Student: The target is the NmrA-like domain-containing protein from Tulasnella calospora MUT 4182.

Target sequence: MDEKTILILSLGGGLNILEQLHVSLIAELSQRATLRRATTAETALTTLATPSLTSVLVADPAVTGSRFKNVSAALVRFAREGGRVIFASEFVTSITPPDFKEYFRSEWGLDWEMGGYSREVHSLQETRSERLKALNSLPPEYSMKAAMVKGYKAGDAVYATTYMGITQPAVVFTKLGEGYVGFNGDVNMEVESVLVNLALLNVSQASD

Starting minibinder: MTQEEMEEKLRELIKIIAGEGADMSEDDLEMYIFQASHAAKLLGRPLSEEEEKQVEIAREKHDERR

Backbone model:
Amino acid sequence: MDEKTILILSLGGGLNILEQLHVSLIAELSQRATLRRATTAETALTTLATPSLTSVLVADPAVTGSRFKNVSAALVRFAREGGRVIFASEFVTSITPPDFKEYFRSEWGLDWEMGGYSREVHSLQETRSERLKALNSLPPEYSMKAAMVKGYKAGDAVYATTYMGITQPAVVFTKLGEGYVGFNGDVNMEVESVLVNLALLNVSQASD
Amino acid sequence: MTQEEMEEKLRELIKIIAGEGADMSEDDLEMYIFQASHAAKLLGRPLSEEEEKQVEIAREKHDERR
């Protein structure tokens, strides 16, 4: 009875290499959902119109380019209409700080910026979205080398470190219309981030 | 991914590091350096000797501004 369909969006031409780099994430997704893949704008737009699609993993930053504005607009609409759009995998490893800020501001209306980059222990935030609180499988903390986000709203941090009284999340998840948009800044895809990304993509295995 | 597009991205990252690296935040500089190294990794190689030199010069100039 697992009716989830996930799109992996990779418009940058490196999907085969990306899947080799992140084989554990792909394997876990395949066990829990039907995977669709889009490497062209045409396939992306067709797949985003599919009624069974529940979530999108934006796996590299090519979609942020001006030639793909129609795909970005479709992603925003998909999220606003109840879908989930999660930026992770090779998105964070290849998007510059200015491009990150410009993309989320201009296309998503979010004030997100890259706020830091380091290895830190990040803790699961008690203020996180209620959609994630129903899941008991999330690790209470883990170490990751990550790009962190500033300009997030209270309640959007999912995993964060606190340094000198300043909260710096590597994982954020915010409501947009009827759906959600999220980001995981882990540049190494730690084993815990695989579990976290499954939760963000709405394919976490329910607790037994 | 096209190799030529990745080479161009790597050249642009190195240009930003060399031209602006001393004036950006330490976290931004390290993120750009990571992204350059990662782009080279995707090309199947480490940074070249010249690319490494540009990174080191940028780090040294950045440290001197502290």

All structures and changes in binding discussed here are computed predictions, with no measurement to confirm them.

What does K41->N do to the binder?

Tutor: Computed binding goes down. K41, on the binder's second helix, grazes the target's L21, while asparagine keeps no steady contact. The shorter side chain probably cannot reach as far.

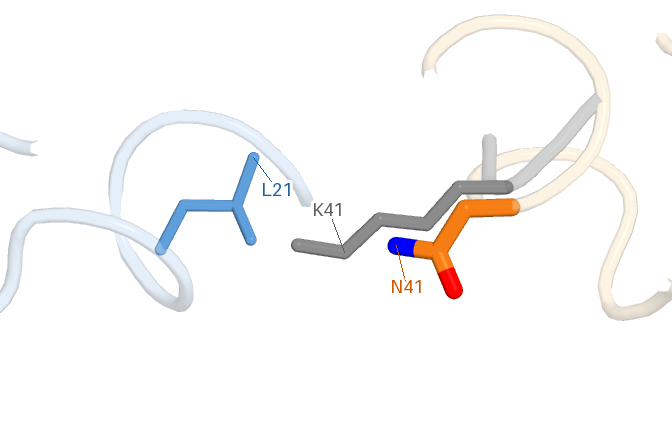
K41->N near target L21, with the old side chain in gray, the new one in orange and the target in blue. Each close-up shows one of several predicted models, with close polar atoms joined by dashes; a bond that most other predictions lack is treated as absent in the text.

Student: What about L42->F, next door?

Tutor: It is expected to be a much weaker binder than the start. L42 lightly touches target I17, L21 and E90, and phenylalanine rests more fully against I17 and L21. Those contacts don't explain the loss, though the rigid ring may be too bulky here.

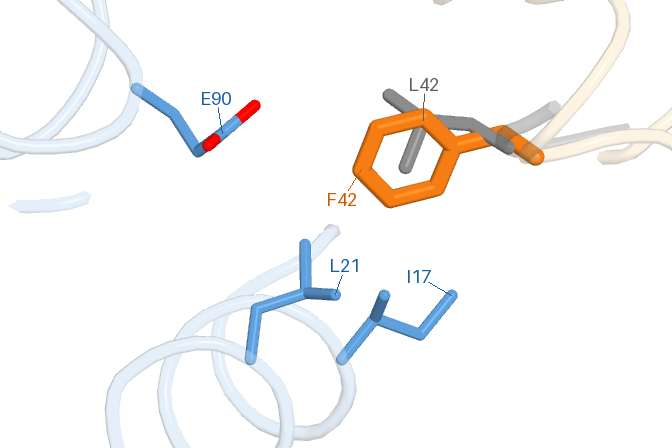
L42->F beside target I17, L21 and E90.

Student: How does D27->S fare?

Tutor: It comes out ahead in the prediction and becomes the best design so far, so the serine is carried forward. Both side chains, early in the second helix, lie against target G116. Glycine leaves its backbone exposed, and a smaller residue may fit against it more comfortably.

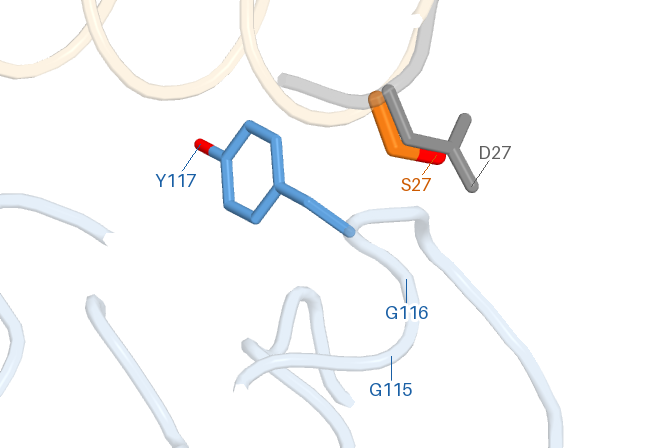
D27->S with target G115, G116 and Y117.

Student: With S27 in place, what happens with K9->E?

Tutor: Computed binding drops sharply. K9, on the first helix, hydrogen-bonds to the backbone of target S94, whereas glutamate finds no lasting contact. Lysine can donate a hydrogen bond to a backbone carbonyl and glutamate cannot, which likely contributes to the loss.

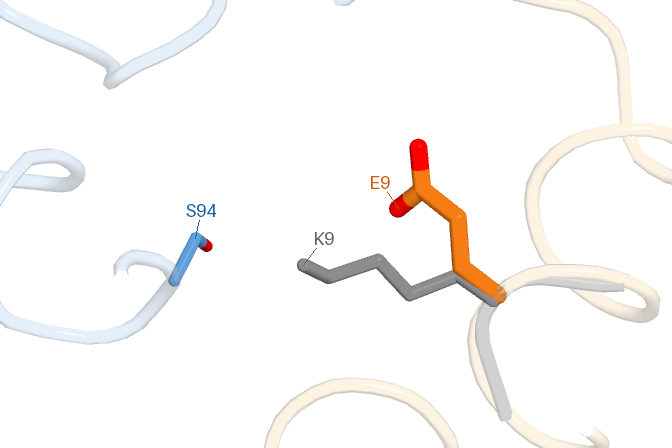
K9->E near target S94.

Student: And Q35->Y?

Tutor: That variant comes out far behind in the prediction. From the second helix, Q35 hydrogen-bonds to the backbone of target V92 and I95 and nestles against T93 and S94. With tyrosine the binder cannot be placed reliably, so its contacts are unknown. A large ring presumably cannot replace the amide's fit to this loop.

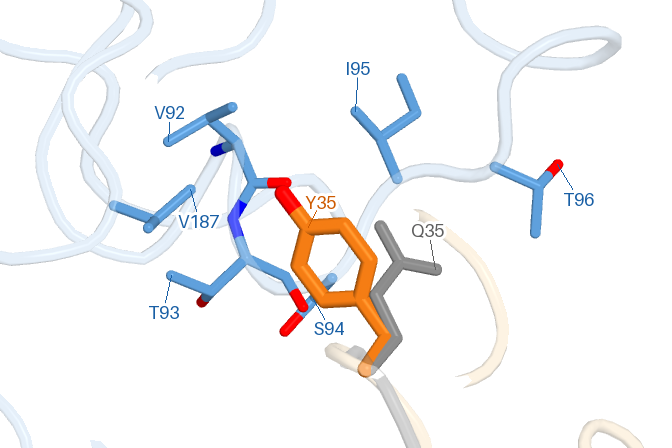
Q35->Y laid onto the earlier design's pose, with target V92, T93, S94, I95, T96 and V187.

Student: What is the effect of D28->S?

Tutor: Computed binding is about unchanged, and D28 stays. On the second helix, the aspartate leans on target P97, which serine only brushes. Neither that contact nor the negative charge seems to contribute much.

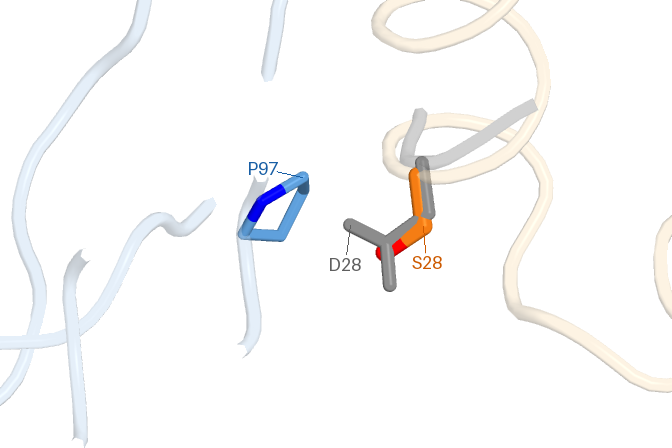
D28->S beside target P97.

Student: Where does E30->V land?

Tutor: Behind the best design so far, in the prediction. Glutamate and valine both meet target Y117 from the second helix, so the contacts leave the result unexplained. One possibility is that valine, which branches close to the backbone, suits a helix less well.

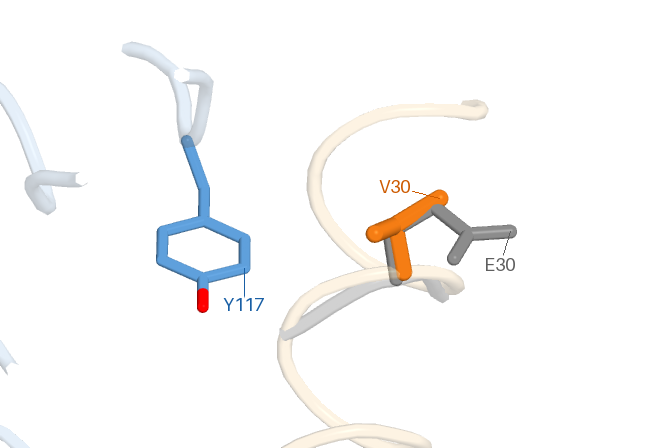
E30->V beside target Y117.

Student: What does S27->A give?

Tutor: A predicted tie, so serine is kept. Alanine sits against target G116 just as serine does. This suggests that small size matters more than the hydroxyl in this design.

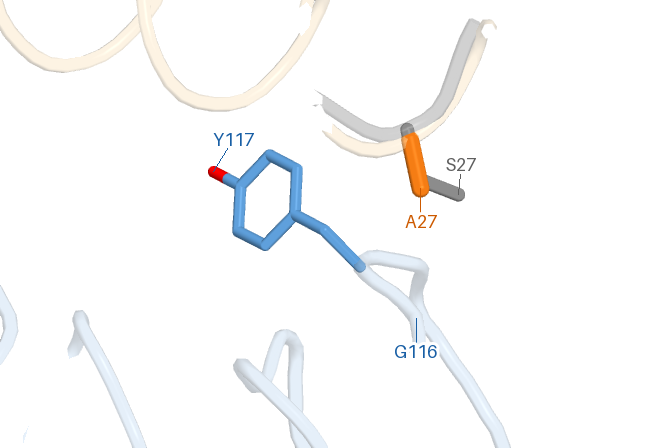
S27->A with target G116 and Y117.

Student: How about L13->A, on the first helix?

Tutor: It is expected to be a weaker binder. L13 just reaches target T96, and alanine has no stable contact. The hydrogen bond from binder K9 to target S94 also disappears, so leucine may help position the first helix.

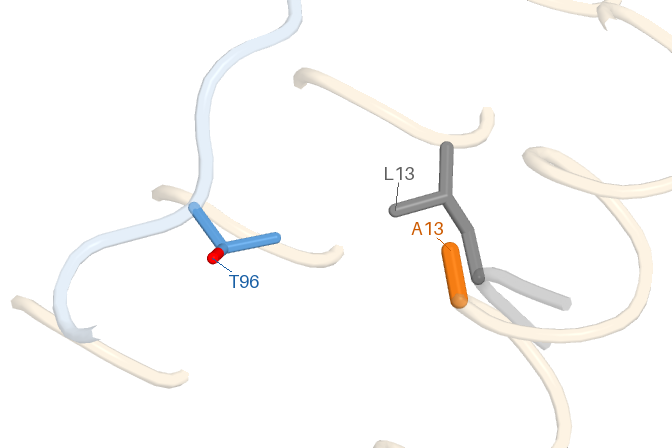
L13->A near target T96.

Student: What happens with Q35->R?

Tutor: Computed binding falls steeply. Glutamine bonds to the backbone of target V92 and I95, but the arginine variant has no dependable bound arrangement. Arginine can donate hydrogen bonds too, so the loop seems to need glutamine's particular length and neutral amide, which tyrosine also lacks.

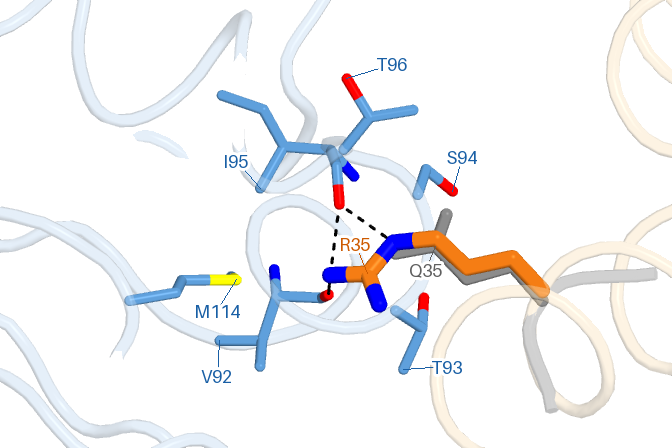
Q35->R with target V92, T93, S94, I95, T96 and M114.

Student: And the substitution S27->N?

Tutor: It comes out behind in the prediction. Asparagine stays against target G116 and adds a hydrogen bond to the backbone of G115. Elsewhere, binder M31 gains contact with target P97, while binder E30 loses target Y117. Serine and alanine both fare better than aspartate and asparagine, so the extra bulk may cost more than the new bond returns.

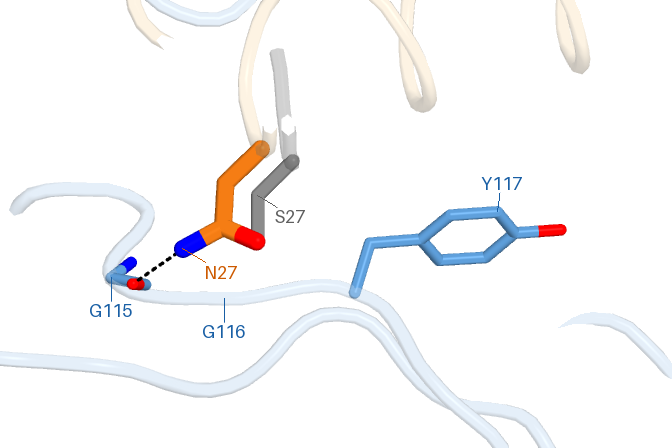
S27->N with target G115, G116 and Y117.

Student: How does L42->G compare with the best design so far?

Tutor: Computed binding goes down. Glycine gives up leucine's light contacts with target I17, L21 and E90, and binder H38 no longer presses against E90. Glycine may also loosen the helix. Taken with the phenylalanine result, this suggests that a medium-sized hydrophobic side chain fits the spot.

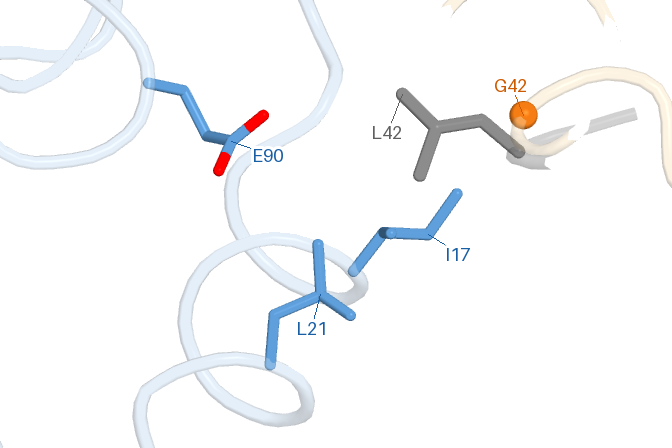
L42->G near target I17, L21 and E90.

Student: What about L13->E?

Tutor: The prediction is for a weaker binder. Glutamate skims target T96 much as leucine does, and binder M31 picks up target P97, so the contacts offer no clear cause. Since alanine also loses ground, leucine's hydrophobic bulk may support the binder's own fold.

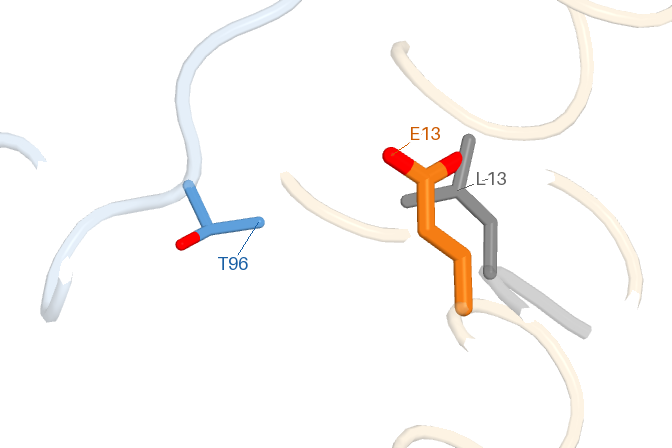
L13->E near target T96.

Student: What does D28->Y do?

Tutor: Computed binding goes up, making this the best design so far, and Y28 is carried forward with S27. Tyrosine keeps the contact with target P97 and extends to M114, lying against it and hydrogen-bonding to its backbone. Binder S27 now touches target Y117 and forms hydrogen bonds with its backbone and with target Y163, although binder M31 loses target V92.

Serine at position 28 makes little difference, so removing the charge is probably not enough. The gain more likely comes from a ring that covers nonpolar surface and carries a hydroxyl out to the backbone, perhaps helped by the new bonds at S27.

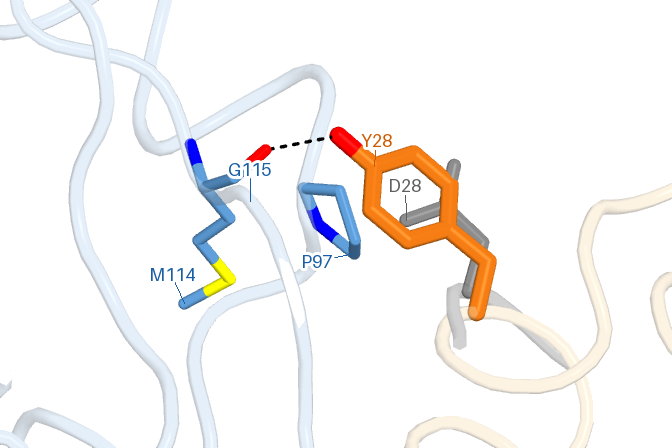
D28->Y with target P97, M114 and G115.

Student: On that design, how does M1->E fare?

Tutor: It comes out about level in the prediction, so methionine stays. In the loop at the binder's start, either residue makes a backbone-to-backbone hydrogen bond with target G12, and glutamate also rests against that glycine. A main-chain bond needs no particular side chain, which may explain the tolerance.

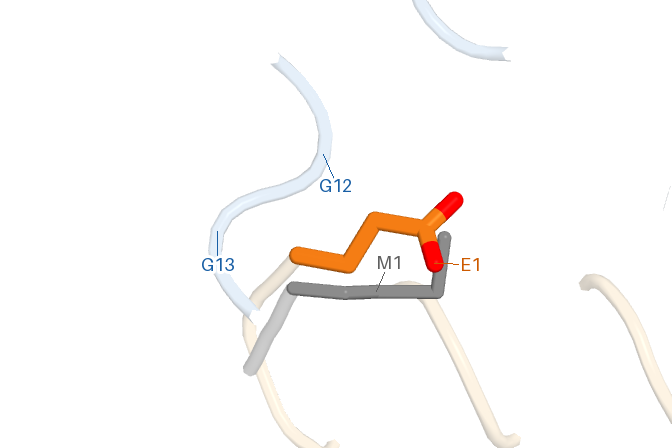
M1->E beside target G12 and G13.

Student: And Q35->R, with Y28 present?

Tutor: It is expected to be a far weaker binder, as before. Replacing the glutamine that bonds to target V92 and I95 again leaves no trustworthy placement on the target. The contacts gained with Y28 apparently cannot compensate.

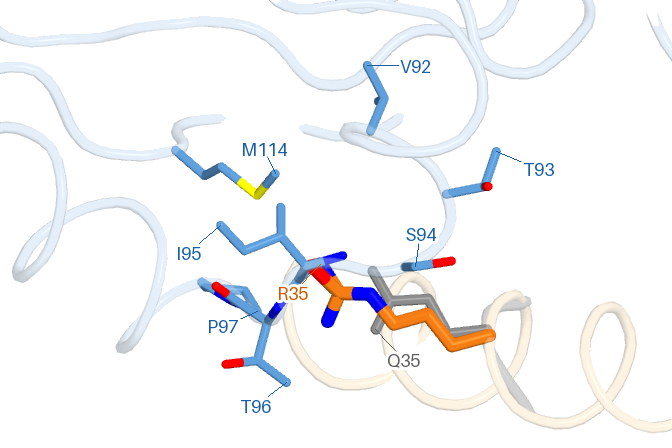
Q35->R with target V92, T93, S94, I95, T96, P97 and M114.

Student: Which design is best overall?

Tutor: The one carrying D27->S + D28->Y. It comes out far ahead of the start in the prediction, and its interface is modelled with confidence.

Final sequence: MTQEEMEEKLRELIKIIAGEGADMSESYLEMYIFQASHAAKLLGRPLSEEEEKQVEIAREKHDERR

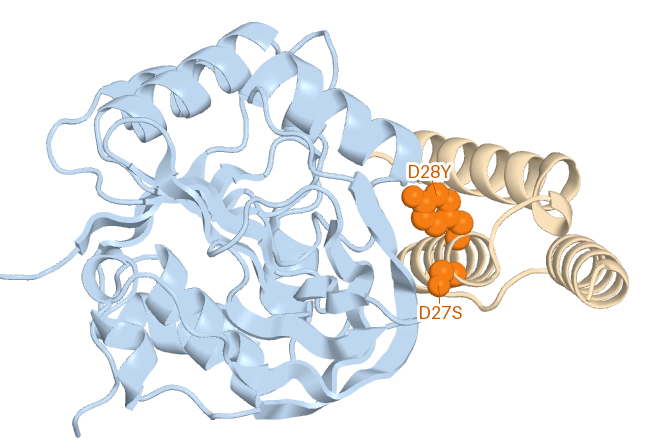
The whole final complex, with the target in pale blue, the binder in pale orange and the side chains from D27->S + D28->Y as orange spheres.

Student: So what does this target want from a binder?

Tutor: The predictions favor an interface carried by the second helix, with glutamine at 35 bonding to the backbone of target V92 and I95. They also favor a small residue at 27 against target G116, and tyrosine at 28 spanning target P97 and M114. Alanine matches serine at 27 alongside D28, but could not make serine's side-chain hydrogen bonds in the Y28 design.

Around these, binder M31, Y32 and F34 cover a surface that includes target P97, Y117 and V187, and binder H38 hydrogen-bonds to target E90. No variant changes those four, so their importance is inferred from the structure alone.

The predictions also favor keeping the binder's lysines at 9 and 41, glutamate at 30 and leucines at 13 and 42, even where contact is light. Above all, they argue against tyrosine or arginine at 35, a charge reversal at 9 and phenylalanine at 42.